# Tuning a helical minibinder against a DUF1492 protein

The only tryptophan in the target, a DUF1492 domain-containing protein from Bacilli, lay in a largely helical binding site, together with leucines, histidines and positively charged side chains. A 74-residue minibinder was varied against this site, and each mutant was compared with the template, meaning the best design so far. All structures and binding effects were computed rather than measured.

Target sequence: MEAKEYLKQTDGLQHHIDLLKIEVEQLQLQSQSVQGVEYGERISSPNRNTEAPFVRCLLRKQAVEEQIKREEEYLSSLKLDISDAIDKLDSVDERILLRARYINSSSWDEIANQLNYSLRSTHRIHAQALQHFVIPK

Starting binder: SQPMSDFLEIREVMEEFRRDHPAAKPAVDAVLEKYGPLAFRAAQGGGSPEAEEAMKQITYRMMDEFEDIFLAYG

Structure prediction before any mutation:
């Protein structure tokens, strides 16, 4: 696995977690709508089995919430491993750049401004940092 | 604009690399052909916030693809 692919995992994992959080919000709204319908149907149409859609929605929401927790724990562990590996780089600029990019999720503009470098110099430092970076075990 | 200046600066870096690494020329040219027309289209947006954001994202994508070439041939 190349250093660039390894480091980009943080962005991919964070993006997936964000999508799961959106799914939880959508399931919450769906459960509120289904619960309202089931309550109304139960009162006006007794003996209808309308609880299954609500319960299924709630169980799926709970499962997604548990997945978010697992992925957040993995992401935190991954960032600690990356932080330790970054600290092994000899260059101060390379350490600052990789930490800003892959730990703090800064944009390229923000990184260039923080280092007081042009975008050209920032690109060069990033490439050098990737060449020096050792993927942790 | 700053996004346009950044795009032109990265393009210059890619053109310099292409001169210094002739074996990379087909790969560098492919990236320039992919993003050059997109940048030209974004520049026609008259500096609107949407056009400036598009130019910035085009530049970042071009940088990312060029970096793979740089690491392979440099």
């Amino acid at each position: 696995m190349e250093a660039k692919e390894y480091l980009k995992q943080t962005d991919g994992l964070q993006h997936h977690i964000d999508l799961l959080k959106i799914e939880v919000e959508q399931l919450q709204l769906q459960s509120q709508s289904v619960q309202g319908v089931e309550y109304g149907e139960r009162i006006s149409s007794p003996n209808r089995n309308t609880e299954a859609p609500f319960v299924r929605c709630l169980l799926r929401k709970q499962a997604v919430e548990e997945q978010i927790k697992r992925e957040e724990e993995y992401l935190s562990s991954l960032k600690l491993d990356i932080s330790d590996a970054i600290d092994k780089l000899d260059s101060v600029d390379e350490r600052i750049l990789l930490r800003a990019r892959y730990i703090n999720s800064s944009s390229w503009d923000e990184i260039a401004n923080q280092l007081n470098y042009s975008l050209r110099s920032t690109h060069r430092i990033h490439a050098q940092a990737l060449q020096h970076f050792v993927i942790p075990k | 604009s700053q996004p346009m200046s950044d795009f032109l600066e990265i393009r210059e870096v890619m053109e310099e690399f292409r001169r210094d690494h002739p074996a990379a020329k087909p790969a560098v040219d492919a990236v320039l052909e992919k993003y050059g027309p997109l940048a030209f289209r974004a520049a026609q947006g008259g500096g609107s916030p949407e056009a400036e954001e598009a130019m910035k994202q085009i530049t970042y994508r071009m940088m990312d693809e060029f970096e793979d070439i740089f690491l392979a041939y440099g």

In the starting model, helix 3 of the binder supplied most of the interface. Its Tyr60 and Met63 rested against the target's Trp108, while its Asp64, Glu67 and Asp68 gathered around the target's Lys4. Helix 1 of the binder ran past the target's Leu119 and Arg120.

## 1. Leu71Tyr

Introducing Leu71Tyr into the binder sharply lowered its predicted affinity. The leucine, near the end of helix 3, had nestled against the target's Leu130 and Gln131, and the mutant could not be placed reliably. A larger, rigid ring may have fitted poorly there.

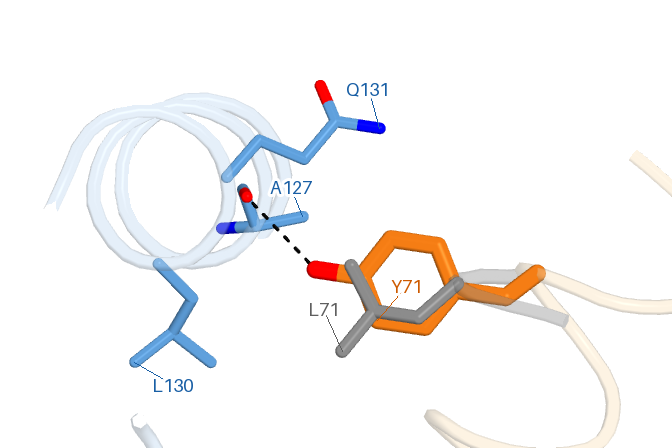
Leu71Tyr is shown with the old side chain in gray, the new one in orange, and target residues Ala127, Leu130 and Gln131 in blue. Throughout, dashed lines are the polar contacts of just the one model drawn; the text goes by what most predictions agree on, which may be fewer bonds.

## 2. Val13Leu, Glu67Asp and Asp68Ser

Judged against the template, Val13Leu, Glu67Asp and Asp68Ser conferred much weaker predicted binding, with no dependable binding mode. Val13 had touched the target's Arg120, and both acids had formed salt bridges with its Lys4. Shortening one acid and removing the other plausibly loosened that pairing, although no substitution was tested alone.

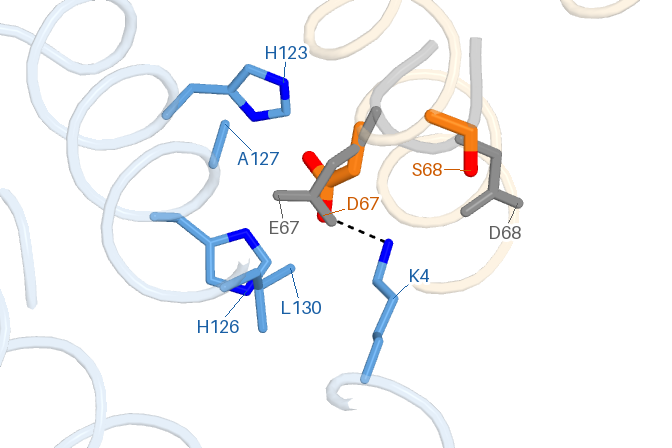
Glu67Asp and Asp68Ser are shown with target residues Lys4, His123, His126 and Leu130.

## 3. Glu9Ile

The Glu9Ile mutant showed far poorer predicted binding. The glutamate in helix 1 had lain against the target's Arg120, and with isoleucine the complex became uncertain. A flexible acid probably suited the neighboring positive charge better than a branched hydrocarbon did, even without a salt bridge.

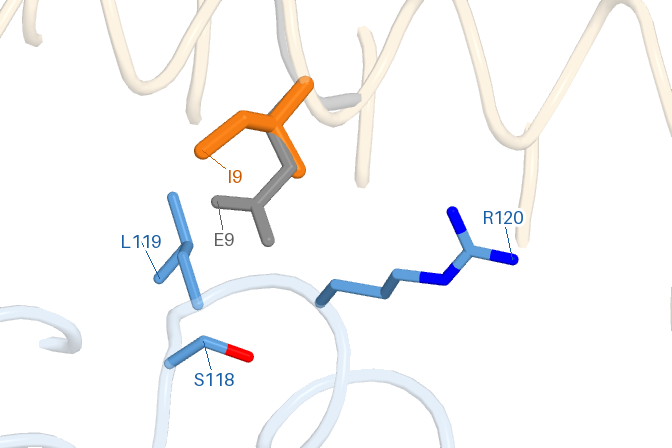
Glu9Ile is overlaid on the template's pose, beside target residues Ser118, Leu119 and Arg120.

## 4. Asp6Val, Val13Glu and Glu67Trp

For Asp6Val, Val13Glu and Glu67Trp, the computed change in binding was a large decrease, and no convincing complex emerged. Replacing Asp6 removed a like charge near the target's Asp109, but replacing Glu67 removed the carboxylate that had engaged the target's Lys4 and His126. Any relief of repulsion was apparently outweighed within this combination.

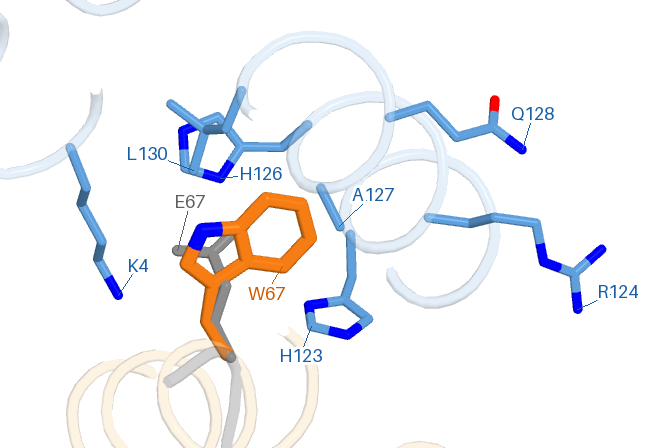
Glu67Trp is overlaid on the template's pose, among target residues including Lys4, His123, His126 and Leu130.

## 5. Leu71Pro

Introducing Leu71Pro lowered the binder's predicted affinity and left its placement unresolved. Proline lacks the reach that let leucine meet the target's Leu130 and Gln131, and it tends to disrupt helices. Together with the tyrosine result, this suggested a preference for leucine's shape.

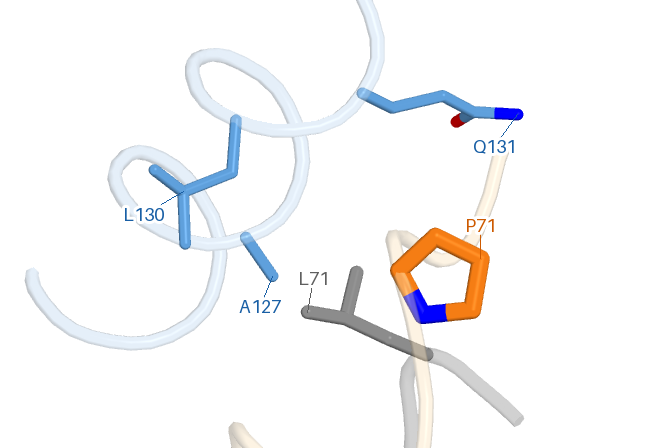
Leu71Pro is shown with target residues Ala127, Leu130 and Gln131.

## 6. Met63Thr, Glu67Gly and Asp68Tyr

Relative to the template, Met63Thr, Glu67Gly and Asp68Tyr greatly diminished modelled binding, leaving no trustworthy arrangement. Met63 had spanned the target's Trp108, Leu119 and His123, while both acids had paired with its Lys4. Lost packing, lost charge and the poor helix-forming tendency of glycine could all have contributed.

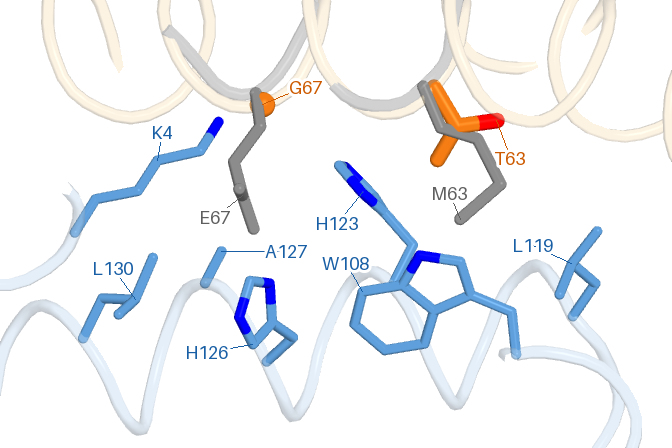
Glu67Gly and Met63Thr are overlaid on the template's pose, with target residues including Lys4, Trp108, Leu119 and His123.

## 7. Lys56Asn

The Lys56Asn mutant showed essentially unchanged predicted binding. The salt bridge from helix 3 to the target's Asp109 dwindled to a glancing contact, while the binder's Glu9 gained a hydrogen bond to the backbone of the target's Arg120. The bridge was perhaps dispensable, or its loss was offset. The template kept lysine.

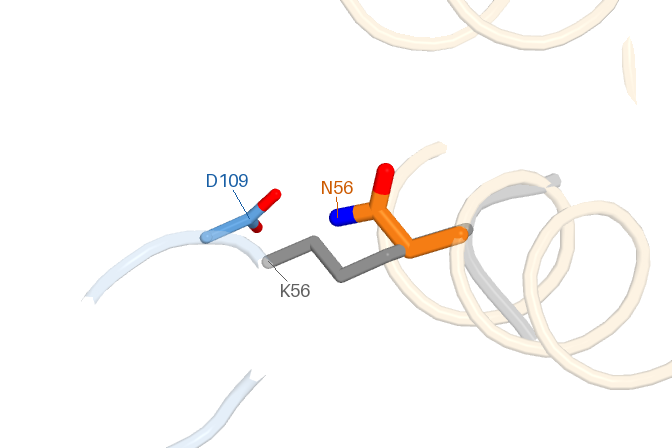
Lys56Asn is shown with target residue Asp109.

## 8. Gly74Asn

For Gly74Asn, the computed change in binding was an increase. The binder's terminal glycine had made no consistent contact, whereas asparagine just grazed the target's Gln131. Meanwhile, the binder's Glu67 stopped packing against the target's Leu130. These contacts did not readily explain the gain. Asn74 was carried into the template.

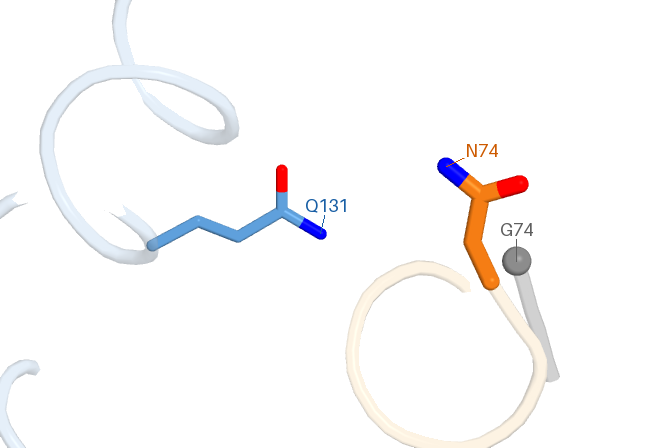
Gly74Asn is shown with target residue Gln131.

## 9. Glu12Gln, Asp64Ala and Asp68Asn

Introducing Glu12Gln, Asp64Ala and Asp68Asn steeply lowered predicted affinity, and the binder found no reliable position. Glu12 had only brushed the target's Arg120, but Asp64 had formed salt bridges with the target's Lys4 and Lys8, and Asp68 had shared that Lys4. Neutralizing these acids together likely weakened attraction to the positive site.

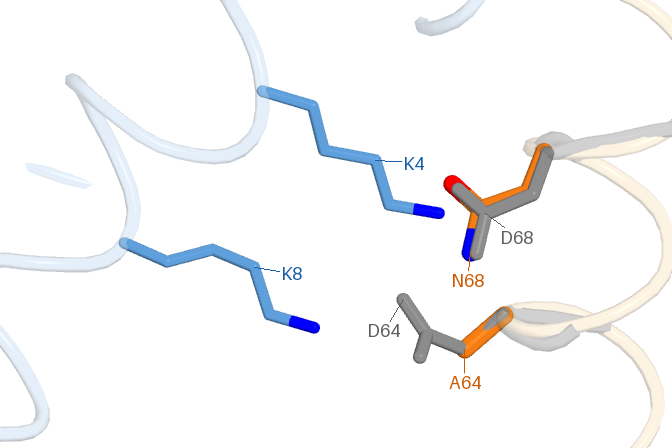
Asp64Ala and Asp68Asn are overlaid on the template's pose, beside target residues Lys4 and Lys8.

## 10. Glu9Leu, Ile10Asn and Glu67Leu

Judged against the template, Glu9Leu, Ile10Asn and Glu67Leu conferred far weaker predicted binding. Acids facing the target's Arg120 and Lys4 became nonpolar, while the isoleucine against its Leu119 became polar. Each exchange looked chemically mismatched, but the model was too uncertain to reveal new contacts.

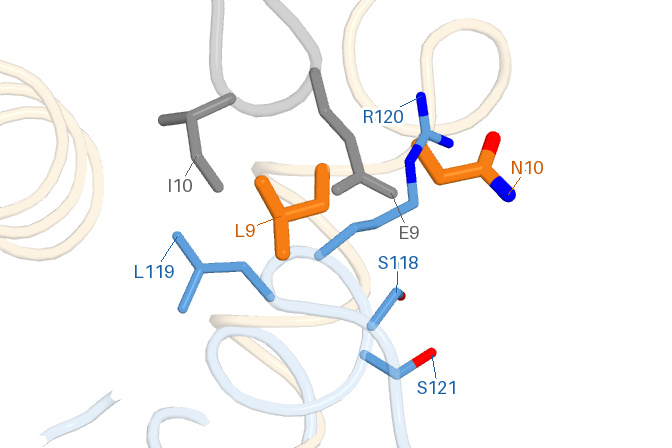
Glu9Leu and Ile10Asn are overlaid on the template's pose, beside target residues Ser118, Leu119, Arg120 and Ser121.

## 11. Lys56Ala, Tyr60Trp and Phe66Ser

The mutant combining Lys56Ala, Tyr60Trp and Phe66Ser showed much poorer modelled binding and no settled geometry. Tyr60 had packed against the target's Trp108 and hydrogen-bonded to its Asp109, and Phe66 had leaned on its His123. Because losing Lys56 had been tolerated earlier, the aromatic positions were the likelier causes, though their effects could not be separated.

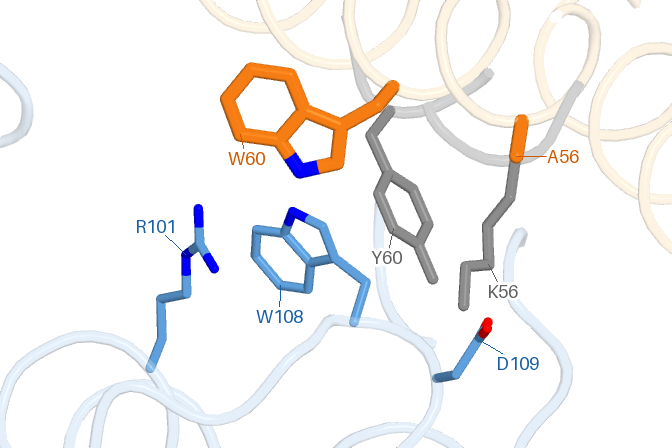
Tyr60Trp and Lys56Ala are shown with target residues Arg101, Trp108 and Asp109.

## 12. Ile10Glu, Asp64Gln and Asp68Tyr

For Ile10Glu, Asp64Gln and Asp68Tyr, the predicted result was a large drop in binding, without a credible complex. The substitutions put a charge where isoleucine had met the target's Leu119 and withdrew acidic partners from its Lys4 and Lys8. Either change could have been costly.

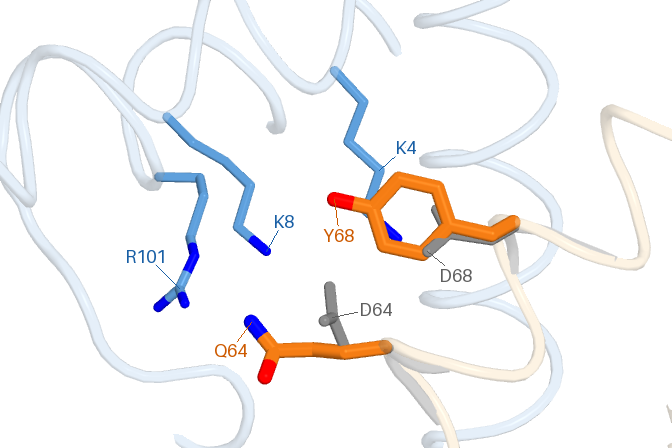
Asp64Gln and Asp68Tyr are overlaid on the template's pose, beside target residues Lys4, Lys8 and Arg101.

## 13. Phe66Ile

Introducing Phe66Ile lowered the binder's predicted affinity. Isoleucine scarcely reached the target's His123, against which phenylalanine had packed. Farther along helix 3, Phe70 and Leu71 lost their packing with the target's Ala127, although Glu67 regained the target's Leu130. The flat ring seemed to offer a fit that hydrophobicity alone could not supply.

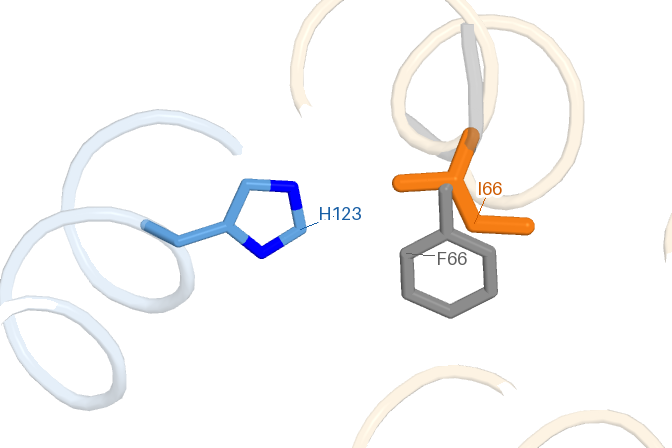
Phe66Ile is shown with target residue His123.

## 14. Asp64Glu

Compared with the template, Asp64Glu conferred diminished predicted binding. The longer acid kept a backbone hydrogen bond with the target's Lys4, but traded salt bridges with the target's Lys4 and Lys8 for a bridge to its Arg101 and a hydrogen bond to its Trp108. The binder's Glu67 also stopped packing against that Lys4. The charge was conserved, so its placement appeared to matter.

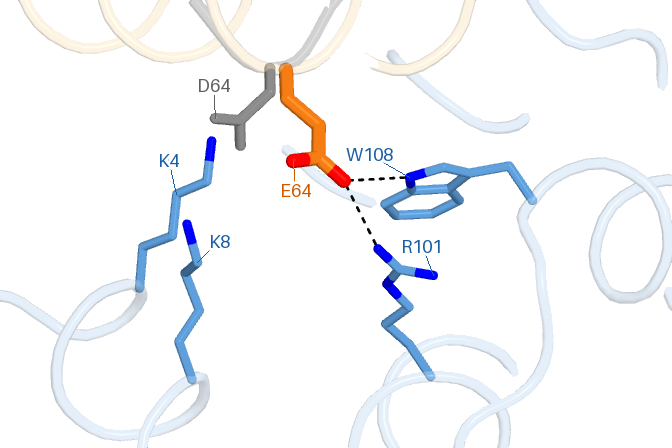
Asp64Glu is shown with target residues Lys4, Lys8, Arg101 and Trp108.

## 15. Val13Tyr

The Val13Tyr mutant showed far better predicted binding. Valine had reached only the target's Arg120 from helix 1, whereas tyrosine lay against its His123 as well. The binder's Met63 also gained a backbone hydrogen bond with that histidine. The broad ring probably covered surface that valine had left open. Tyr13 joined Asn74 in the template.

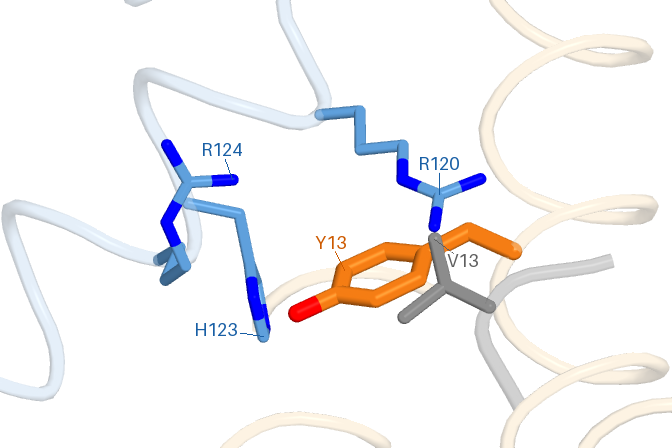
Val13Tyr is shown with target residues Arg120, His123 and Arg124.

## 16. Tyr13Asp, Glu16Phe and Phe70Ile

For Tyr13Asp, Glu16Phe and Phe70Ile, the computed change in binding was an increase, and all three entered the template. Asp13 gave up tyrosine's contact with the target's His123 but formed salt bridges with its Arg120 and Arg124. Binder position 16 lost its bridge to that Arg120, while the binder's Glu12 gained one. Phe16 and Ile70 made only marginal contact.

The binder's Ile10 also shifted from the target's Leu119 to its His123. Other changes looked less helpful: the binder's Asp6 approached the like charge of the target's Asp109, and the binder's Glu9 and Glu67 lost contacts with the target's Ser118 and His123, respectively. The new charge pairs may have outweighed these costs, but no single substitution could be credited.

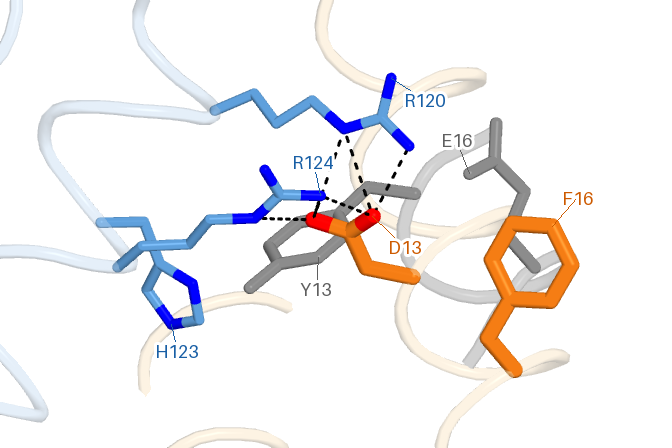
Tyr13Asp and Glu16Phe are shown with target residues Arg120, His123 and Arg124.

## 17. Glu9Lys, Ile10Asn and Phe66Leu

Introducing Glu9Lys, Ile10Asn and Phe66Leu greatly lowered predicted affinity and left the binding mode in doubt. Lysine brought a positive charge to a position facing the target's Arg120, and the other substitutions replaced side chains that had rested on its His123. Repulsion and poorer packing may have acted together.

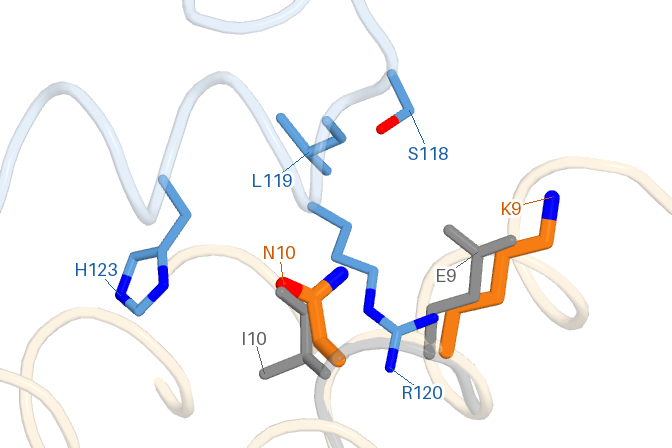
Ile10Asn and Glu9Lys are overlaid on the template's pose, beside target residues Ser118, Leu119, Arg120 and His123.

## The resulting design

Mutant 16 was the best overall, with a confidently modelled interface and far better predicted binding than the starting binder. Its net substitutions were Val13Asp, Glu16Phe, Phe70Ile and Gly74Asn.

Final binder: SQPMSDFLEIREDMEFFRRDHPAAKPAVDAVLEKYGPLAFRAAQGGGSPEAEEAMKQITYRMMDEFEDIILAYN

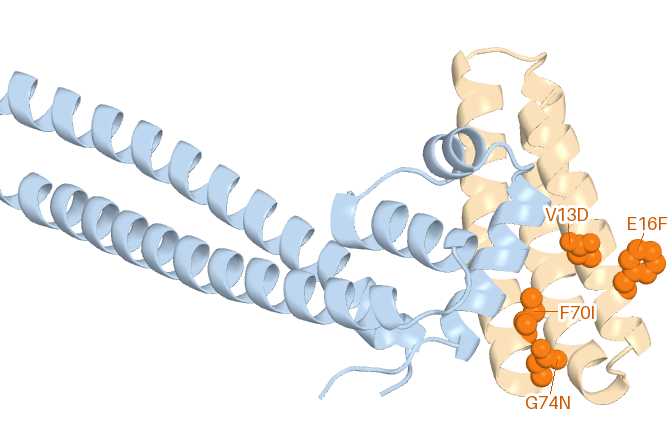
The whole final complex is shown with the target in pale blue, the binder in pale orange, and side chains that differ from the start as orange spheres.

## What this target wanted from a binder

The predictions favored a nonpolar center flanked by well-placed acids. In the center, the binder's Tyr60, Met63, Phe66 and Ile10 covered the target's Trp108, Leu119 and His123, while the binder's Leu71 met the target's Leu130 and Gln131. Single substitutions supported an aromatic ring at position 66 and leucine at 71, whereas the evidence for positions 10, 60 and 63 came from contacts and combined changes.

On one flank, the models favored the binder's Asp64, Glu67 and Asp68 around the target's Lys4 and Lys8, with the shorter acid preferred at 64. On the other, they favored the binder's Glu9 beside the target's Arg120. Binder position 13 did well as a tyrosine reaching the target's His123 or, alongside changes at 16 and 70, as an aspartate pairing with the target's Arg120 and Arg124. Asparagine was preferred to glycine at the binder's terminus for unclear reasons, and the binder's Lys56 appeared replaceable.

The predictions argued against stripping the acids that faced the target's lysines, putting nonpolar or positive side chains at binder position 9, shrinking the central packing residues, or placing tyrosine or proline at binder position 71.